Client: The target is an EthD domain-containing protein from Halobacteria, possibly just one domain of it. The site is mostly helical, mixing small alanines and greasy methionine with polar threonines and glutamines. How does a nanobody cover the nonpolar patches without stranding the polar groups?

Target: MRELTVAFEKRDDLTTAELRDYYHETHAPLVSELPNLVGYEVTFPADPDQSPYDGVARLRFPDADAMSEAMATEVATEMQADATAFADTETMVQVVGETTDLLE

Starting nanobody: QVQLAESGGGLVQAGGSLRLSCAASGRSLKVLQMGWFRQAPGKERDFVAGINVFVSITYYADSVKGRFTITRDNYKNTLYLQMDSLKPEDTAVYYCKGTYVNVRTSEIPDVWGQGTLVTVSS

Predicted starting complex, target first:
């Protein structure tokens, strides 16, 4: 499985509640339109004031070719642009790689 | 505003190579995607190769896979297309394209270069 993991900080002008509402109501439905997506999860911190990030998203694809096809689409462009509505895109970090389940 | 300028086009014999460059200049918007397109005489503009800048993932039209390589130098703000094993059907005007987001307005402008001619003789 190929995975994109993204950690983001919210925009300074949003509350935590506004971020989470926007993410669930607008951003996540847009990301869910990506082709070849087989997993999509977000983690919000239990204690936002003590967390360096306001969310961590994980997008999973069957393989590298499936991810590359998805990232070439207009949906990918739209979801990346939509991140500016809730996240500080200057501080976002990402990892692309293979996810290993270590409790097997 | 971002401006794109292509260079590196020219005349080459079949089986040869060329490297196209696309330099970005002007006010910085956040780049989302960059790519190369081409238009042969009498045909529509076709996708050649692209890169999703955020994840650094490259993708190619089937007709150029294994022969063309897209790369980006973040330091120089320059996109490249290395074209190897060129064929007469690769003859076209090649255009650089960038898709950006304006973080203040949420607009997603596309920016196109002026094009550079590649001619592959048999």
């Amino acid at each position: 499985m190929r995975e994109l993991t993204v950690a983001f900080e919210k925009r300074d002008d949003l509350t935590t509640a506004e971020l989470r509402d926007y993410y669930h109501e607008t951003h996540a439905p847009l990301v869910s339109e990506l082709p070849n997506l087989v997993g999509y999860e977000v983690t919000f911190p239990a204690d936002p004031d003590q967390s360096p990030y306001d969310g961590v998203a994980r997008l999973r694809f069957p393989d590298a070719d499936a991810m590359s096809e998805a990232m070439a689409t207009e949906v990918a462009t739209e979801m990346q642009a939509d991140a500016t509505a809730f996240a500080d895109t200057e501080t976002m970090v990402q990892v692309v790689g293979e996810t290993t389940d270590l409790l097997e | 505003q971002v401006q794109l300028a292509e260079s590196g086009g020219g005349l080459v014999q079949a089986g040869g190579s060329l490297r196209l460059s696309c330099a970005a200049s002007g006010r910085s918007l956040k780049v989302l995607q960059m790519g190369w397109f081409r238009q042969a005489p009498g045909k529509e503009r076709d996708f050649v190769a692209g890169i999703n800048v955020f994840v650094s993932i490259t993708y190619y039209a089937d007709s150029v896979k294994g022969r063309f390589t897209i790369t980006r130098d973040n330091y120089k703000n320059t996109l490249y297309l290395q074209m190897d094993s060129l064929k007469p059907e690769d003859t076209a005007v090649y255009y650089c394209k960038g898709t950006y987001v304006n973080v203040r307005t949420s607009e997603i402008p596309d920016v196109w270069g002026q094009g550079t001619l590649v001619t592959v003789s048999s």

Consultant: That depends on each side chain's neighbors. The structures, and every verdict on whether binding rises, falls or holds, are computed rather than measured. Numbering is sequential along each chain, not by an antibody scheme.

Client: Substitutions are always in the nanobody, and the residues they touch are the target's. First is F54Q in CDR2, where phenylalanine rests against V6, M92 and Q94, its backbone hydrogen-bonding to Q94. If built, would this variant beat the start?

Consultant: Most likely, yes, so it becomes the working design. Glutamine trades those contacts for packing and a hydrogen bond with Q80, while the nanobody's I57 gains M71. A flexible side chain may settle here more easily than a ring.

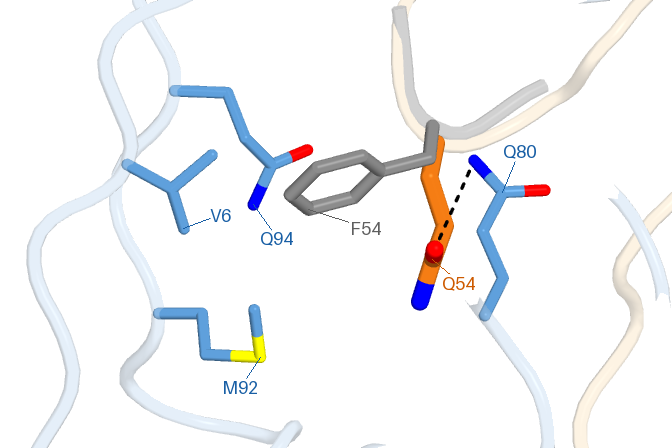
F54Q with target V6, Q80, M92 and Q94, showing the old side chain gray, the new one orange and target residues blue. In every panel, a dashed line is a polar contact in that particular model; the discussion ignores those that don't recur across predictions.

Client: Next come K30L and Q33K in CDR1, with T99I in CDR3. K30 lies against T89, Q33 hydrogen-bonds to T77 and the M71 backbone, and T99 grazes T77. How would you describe the impact?

Consultant: Positive, by prediction, and all three carry forward. L30 and I99 keep their predecessors' contacts. K33 keeps glutamine's bonds, adds the backbones of A72 and T73, and leans on A72. Lysine's ammonium group suits backbone carbonyls, a plausible reason, though no substitution is isolated.

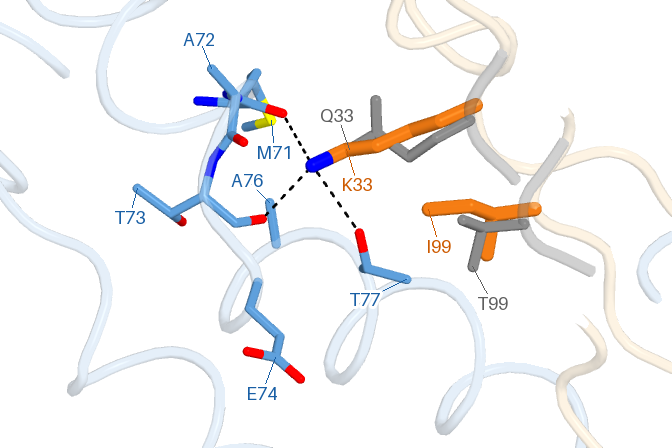
Q33K and T99I with target M71, A72, T73 and T77.

Client: V55E and Y59L change CDR2, where V55 nestles among L4, M71 and V96, and Y59 covers A72. Better or worse than the working design?

Consultant: Far worse in the prediction, with no reliable placement on the target. Burying a carboxylate among nonpolar residues is probably costly, but losing the tyrosine could matter too.

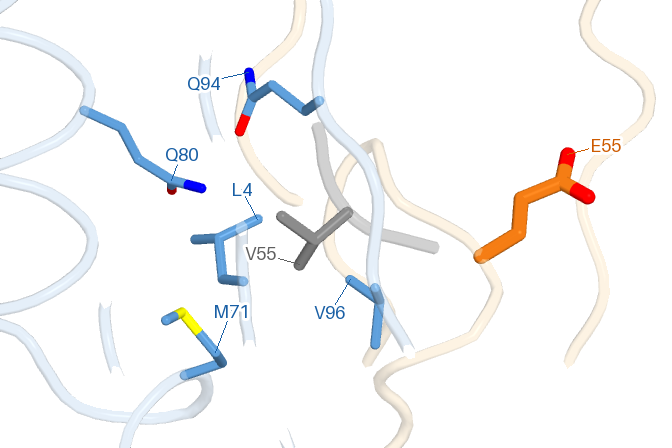
V55E, overlaid on the earlier design's pose, with target L4, M71 and V96.

Client: Now L30N, Q54E and I57Y. L30 touches T89, Q54 now lies against Q80 and hydrogen-bonds to Q94, and I57 contacts M67, S68 and M71. Would that variant come out ahead?

Consultant: Probably not; it is predicted to fall far short, without a dependable binding mode. Tyrosine may crowd the helix, or the added charge may lack a partner.

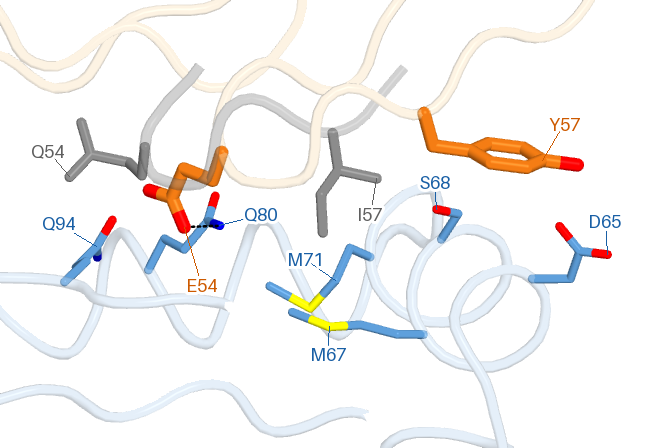
I57Y and Q54E with target M67, S68, M71, Q80 and Q94.

Client: What impact would N52Y, Y59F and V103Q have? N52 in CDR2 lies against M71 and hydrogen-bonds to its backbone and to Q80. Y59 covers A72, and V103 in CDR3 meets T84.

Consultant: Strongly negative, most likely, and the pose becomes uncertain. A large ring may not fit where asparagine bridges M71 and Q80, although the other substitutions could share the blame.

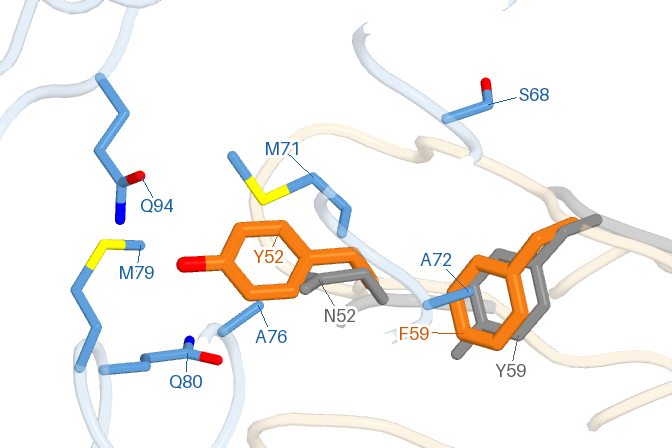
N52Y and Y59F with target S68, M71, A72 and Q80.

Client: K33N and V103T replace the lysine bonded to M71, A72, T73 and T77, and the valine against T84. Would binding be better or worse?

Consultant: Worse, as modelled. T103 still meets T84 and the nanobody's L32 gains T77, but N33 only brushes T77. Asparagine seems too short to reach the backbone carbonyls.

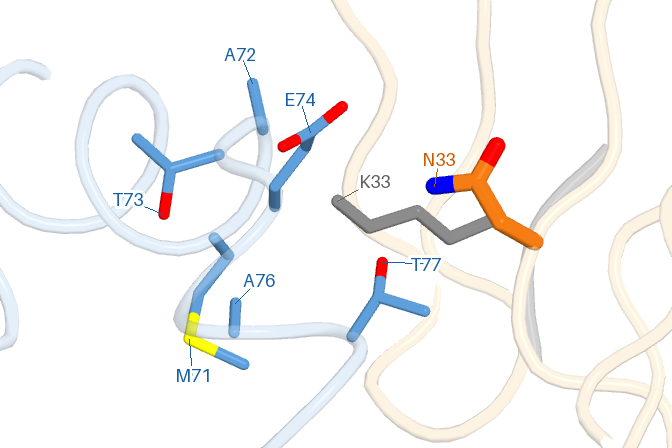
K33N with target M71, A72, T73 and T77.

Client: Suppose K33F and V55M were built, replacing that same lysine and the valine among L4, M71 and V96. Would they beat the working design?

Consultant: Probably not; the prediction is far poorer, with no trustworthy pose. Phenylalanine's ring cannot donate lysine's hydrogen bonds, and methionine may overfill valine's space.

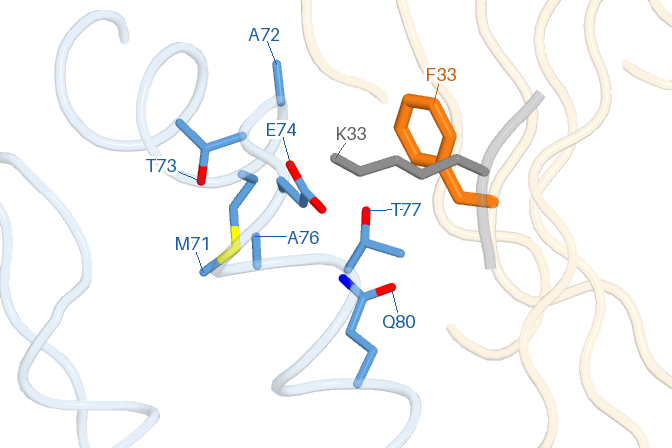
K33F with target M71, A72, T73 and T77.

Client: L32 in CDR1 sits against Q80 and A81, and Y59 against A72. How would you rate the effect of L32K with Y59G?

Consultant: Heavily negative, by prediction, leaving no convincing complex. Lysine brings charge to a snug, uncharged contact, and glycine leaves A72 uncovered. Either could be responsible.

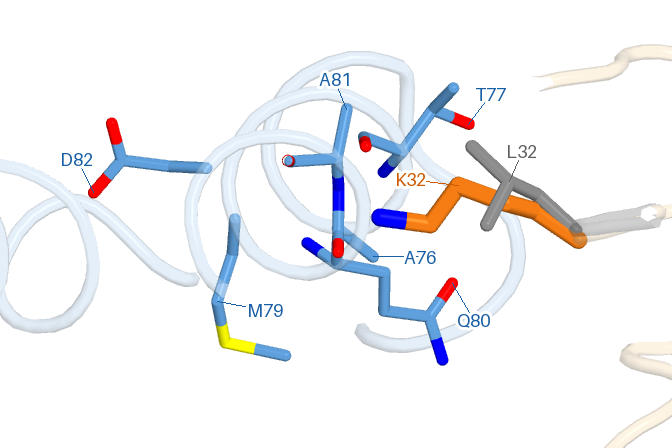
L32K, overlaid on the earlier design's pose, with target T77, Q80 and A81.

Client: Then Q54M and P109V. Q54 engages Q80 and Q94, while P109 in CDR3 has no lasting target contact. Better or worse?

Consultant: Far better in the prediction, and both join the working design. M54 lies against Q80 without the Q94 bond, and V109 stays off the target. Y59 gains packing and a backbone hydrogen bond at S68, and K33's packing moves from A72 to T77. N52 stops packing against M71, and I57 loses M67. Methionine's flexibility or a reshaped CDR3 may reseat the nanobody, but the credit cannot be divided.

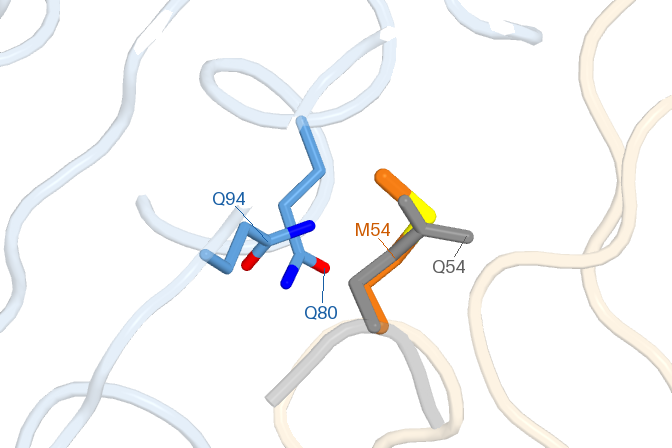
Q54M with target Q80 and Q94.

Client: I57 now touches S68 and M71, and V103 touches T84. Would a variant with I57Q and V103F outdo the working design?

Consultant: Probably not; it is expected to trail badly. Q57 hydrogen-bonds to S68 but loses M71, F103 merely skims T84, T89 and E90, and K33 stops packing against T77. The new bond apparently cannot repay the lost packing.

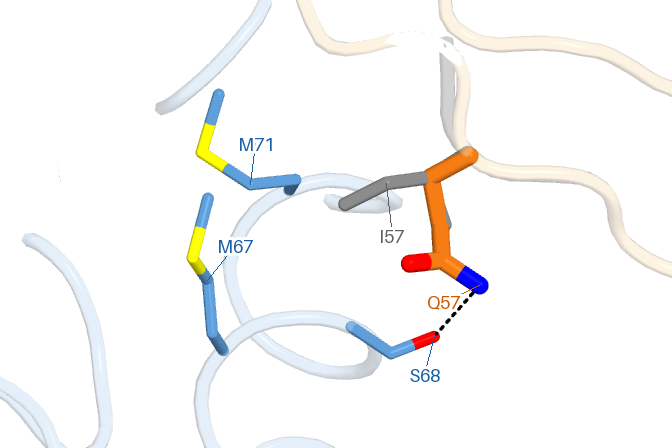
I57Q with target M67, S68 and M71.

Client: What about the impact of N52V and V103T? N52 bonds to Q80 and the M71 backbone, and V103 rests on T84.

Consultant: Negative, most likely. V52 touches M71 but cannot make asparagine's bonds, and T103 keeps T84. The nanobody's M54 and V55 shift toward Q94, leaving Q80 and L4 respectively. The lost bonds are a likely cause, although V103T has been part of both pairs it appears in and could cost something itself.

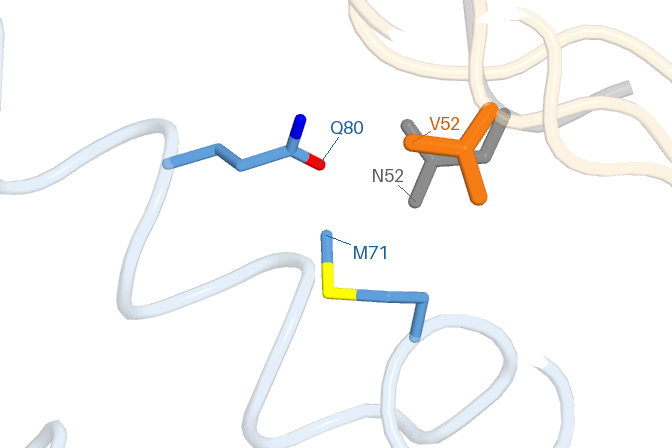
N52V with target M71 and Q80.

Client: I57K and V101K replace the isoleucine on S68 and M71 and the CDR3 valine on A81 and T84. Better or worse?

Consultant: Far worse, as computed, with no settled pose. Both put a charge where a branched hydrocarbon lay against uncharged helix surface, which probably offers little in return for shedding water.

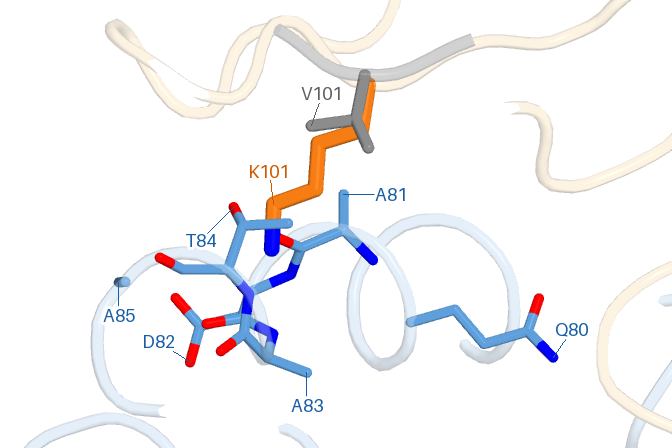
V101K, overlaid on the earlier design's pose, with target Q80, A81, T84 and A85.

Client: Y59 now covers S68 and A72 and hydrogen-bonds to both backbones. Would Y59K alone beat the working design?

Consultant: Probably not; its predicted binding is weaker. K59 only grazes S68, E69 and A72, though I57 regains M67. Tyrosine seems to supply a broad face and a well-placed hydroxyl that lysine cannot imitate, even with an acid nearby.

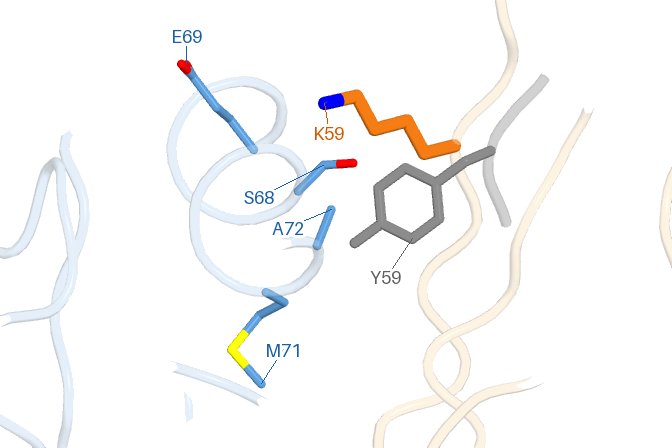
Y59K with target S68, E69 and A72.

Client: L30 touches T89, and I57 touches S68 and M71. How would L30R with I57F affect binding?

Consultant: Very negatively, most likely. R30 adds a bond to the T89 backbone, and F57 reaches M67 and V96 as well. But Y59 loses its backbone bonds and K33 its packing against T77. The ring may push the neighboring tyrosine out of position, so added contacts need not help.

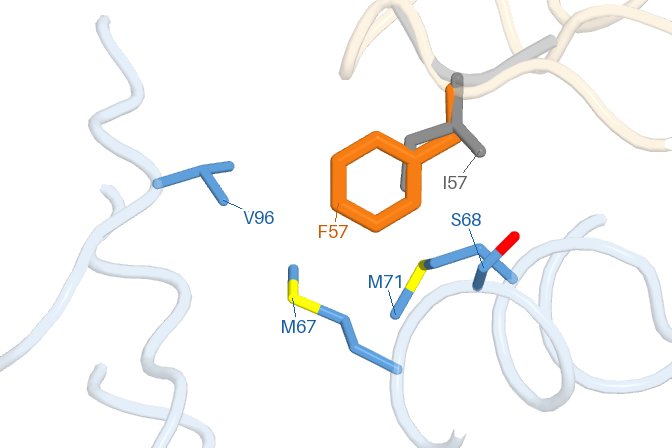
I57F with target M67, S68, M71 and V96.

Client: Take L32F, I57V and N102R. L32 meets Q80 and A81, I57 meets S68 and M71, and N102 in CDR3 skims T84. Better or worse?

Consultant: Far worse, by prediction. F32 keeps leucine's partners, V57 loses M71, and R102 finds no stable partner. N52 regains packing against M71, but Y59 lets go of S68 and K33 stops packing against T77. The altered sizes may unseat the interface, with no single culprit identifiable.

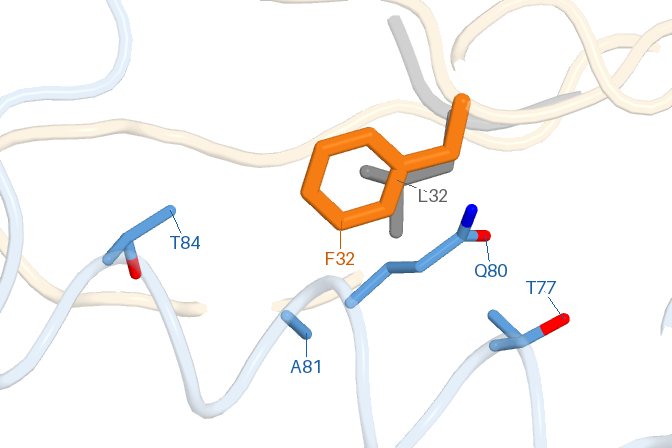
L32F with target Q80, A81 and T84.

Client: N52P replaces the asparagine bonded to Q80 and the M71 backbone. Would it overtake the working design?

Consultant: Probably not; it is predicted to fall far behind, with no credible pose. Proline cannot make those bonds and may also distort CDR2.

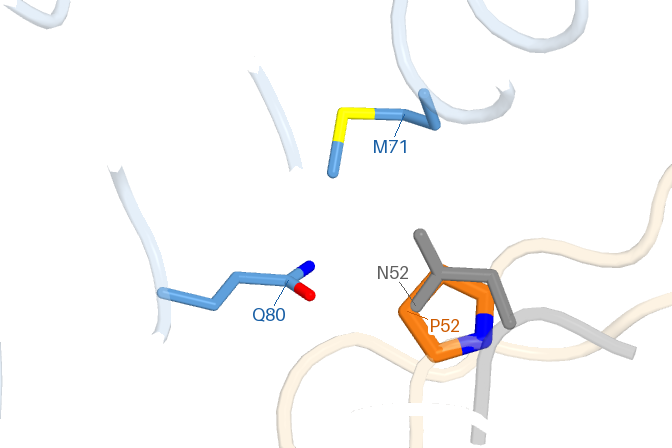
N52P with target M71 and Q80.

Client: Which design comes out on top?

Consultant: The one from round nine, carrying K30L, Q33K, F54M, T99I and P109V. It is predicted to bind far better than the start, with a confidently modelled interface.

Final nanobody: QVQLAESGGGLVQAGGSLRLSCAASGRSLLVLKMGWFRQAPGKERDFVAGINVMVSITYYADSVKGRFTITRDNYKNTLYLQMDSLKPEDTAVYYCKGIYVNVRTSEIVDVWGQGTLVTVSS

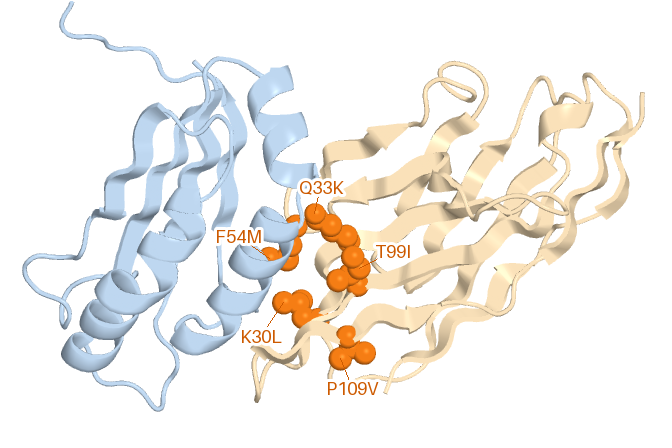
The whole final complex, with the target pale blue, the nanobody pale orange and side chains that differ from the start as orange spheres.

Client: So what does this target want from a binder?

Consultant: The predictions favor polar anchors surrounded by modestly sized nonpolar side chains. The anchors are a long donor, K33, for T77 and the backbone from M71 to T73; a compact amide, N52, between M71 and Q80; and Y59 along S68 and A72.

Around them, the predictions favor flexible M54 against Q80, V55 against L4, M67 and M71, and I57 against S68 and M71. L32, V101, V103 and I108 cover the helix around A81 and T84, where the nanobody's S106 adds a hydrogen bond to T84, and L30 meets T89.

They disfavor removing the anchors' hydrogen bonds, putting charge at binder positions 32, 55, 57 or 101, and enlarging snug aliphatic residues into rings. Those last two warnings rest on combined substitutions, so they are less certain for any one position.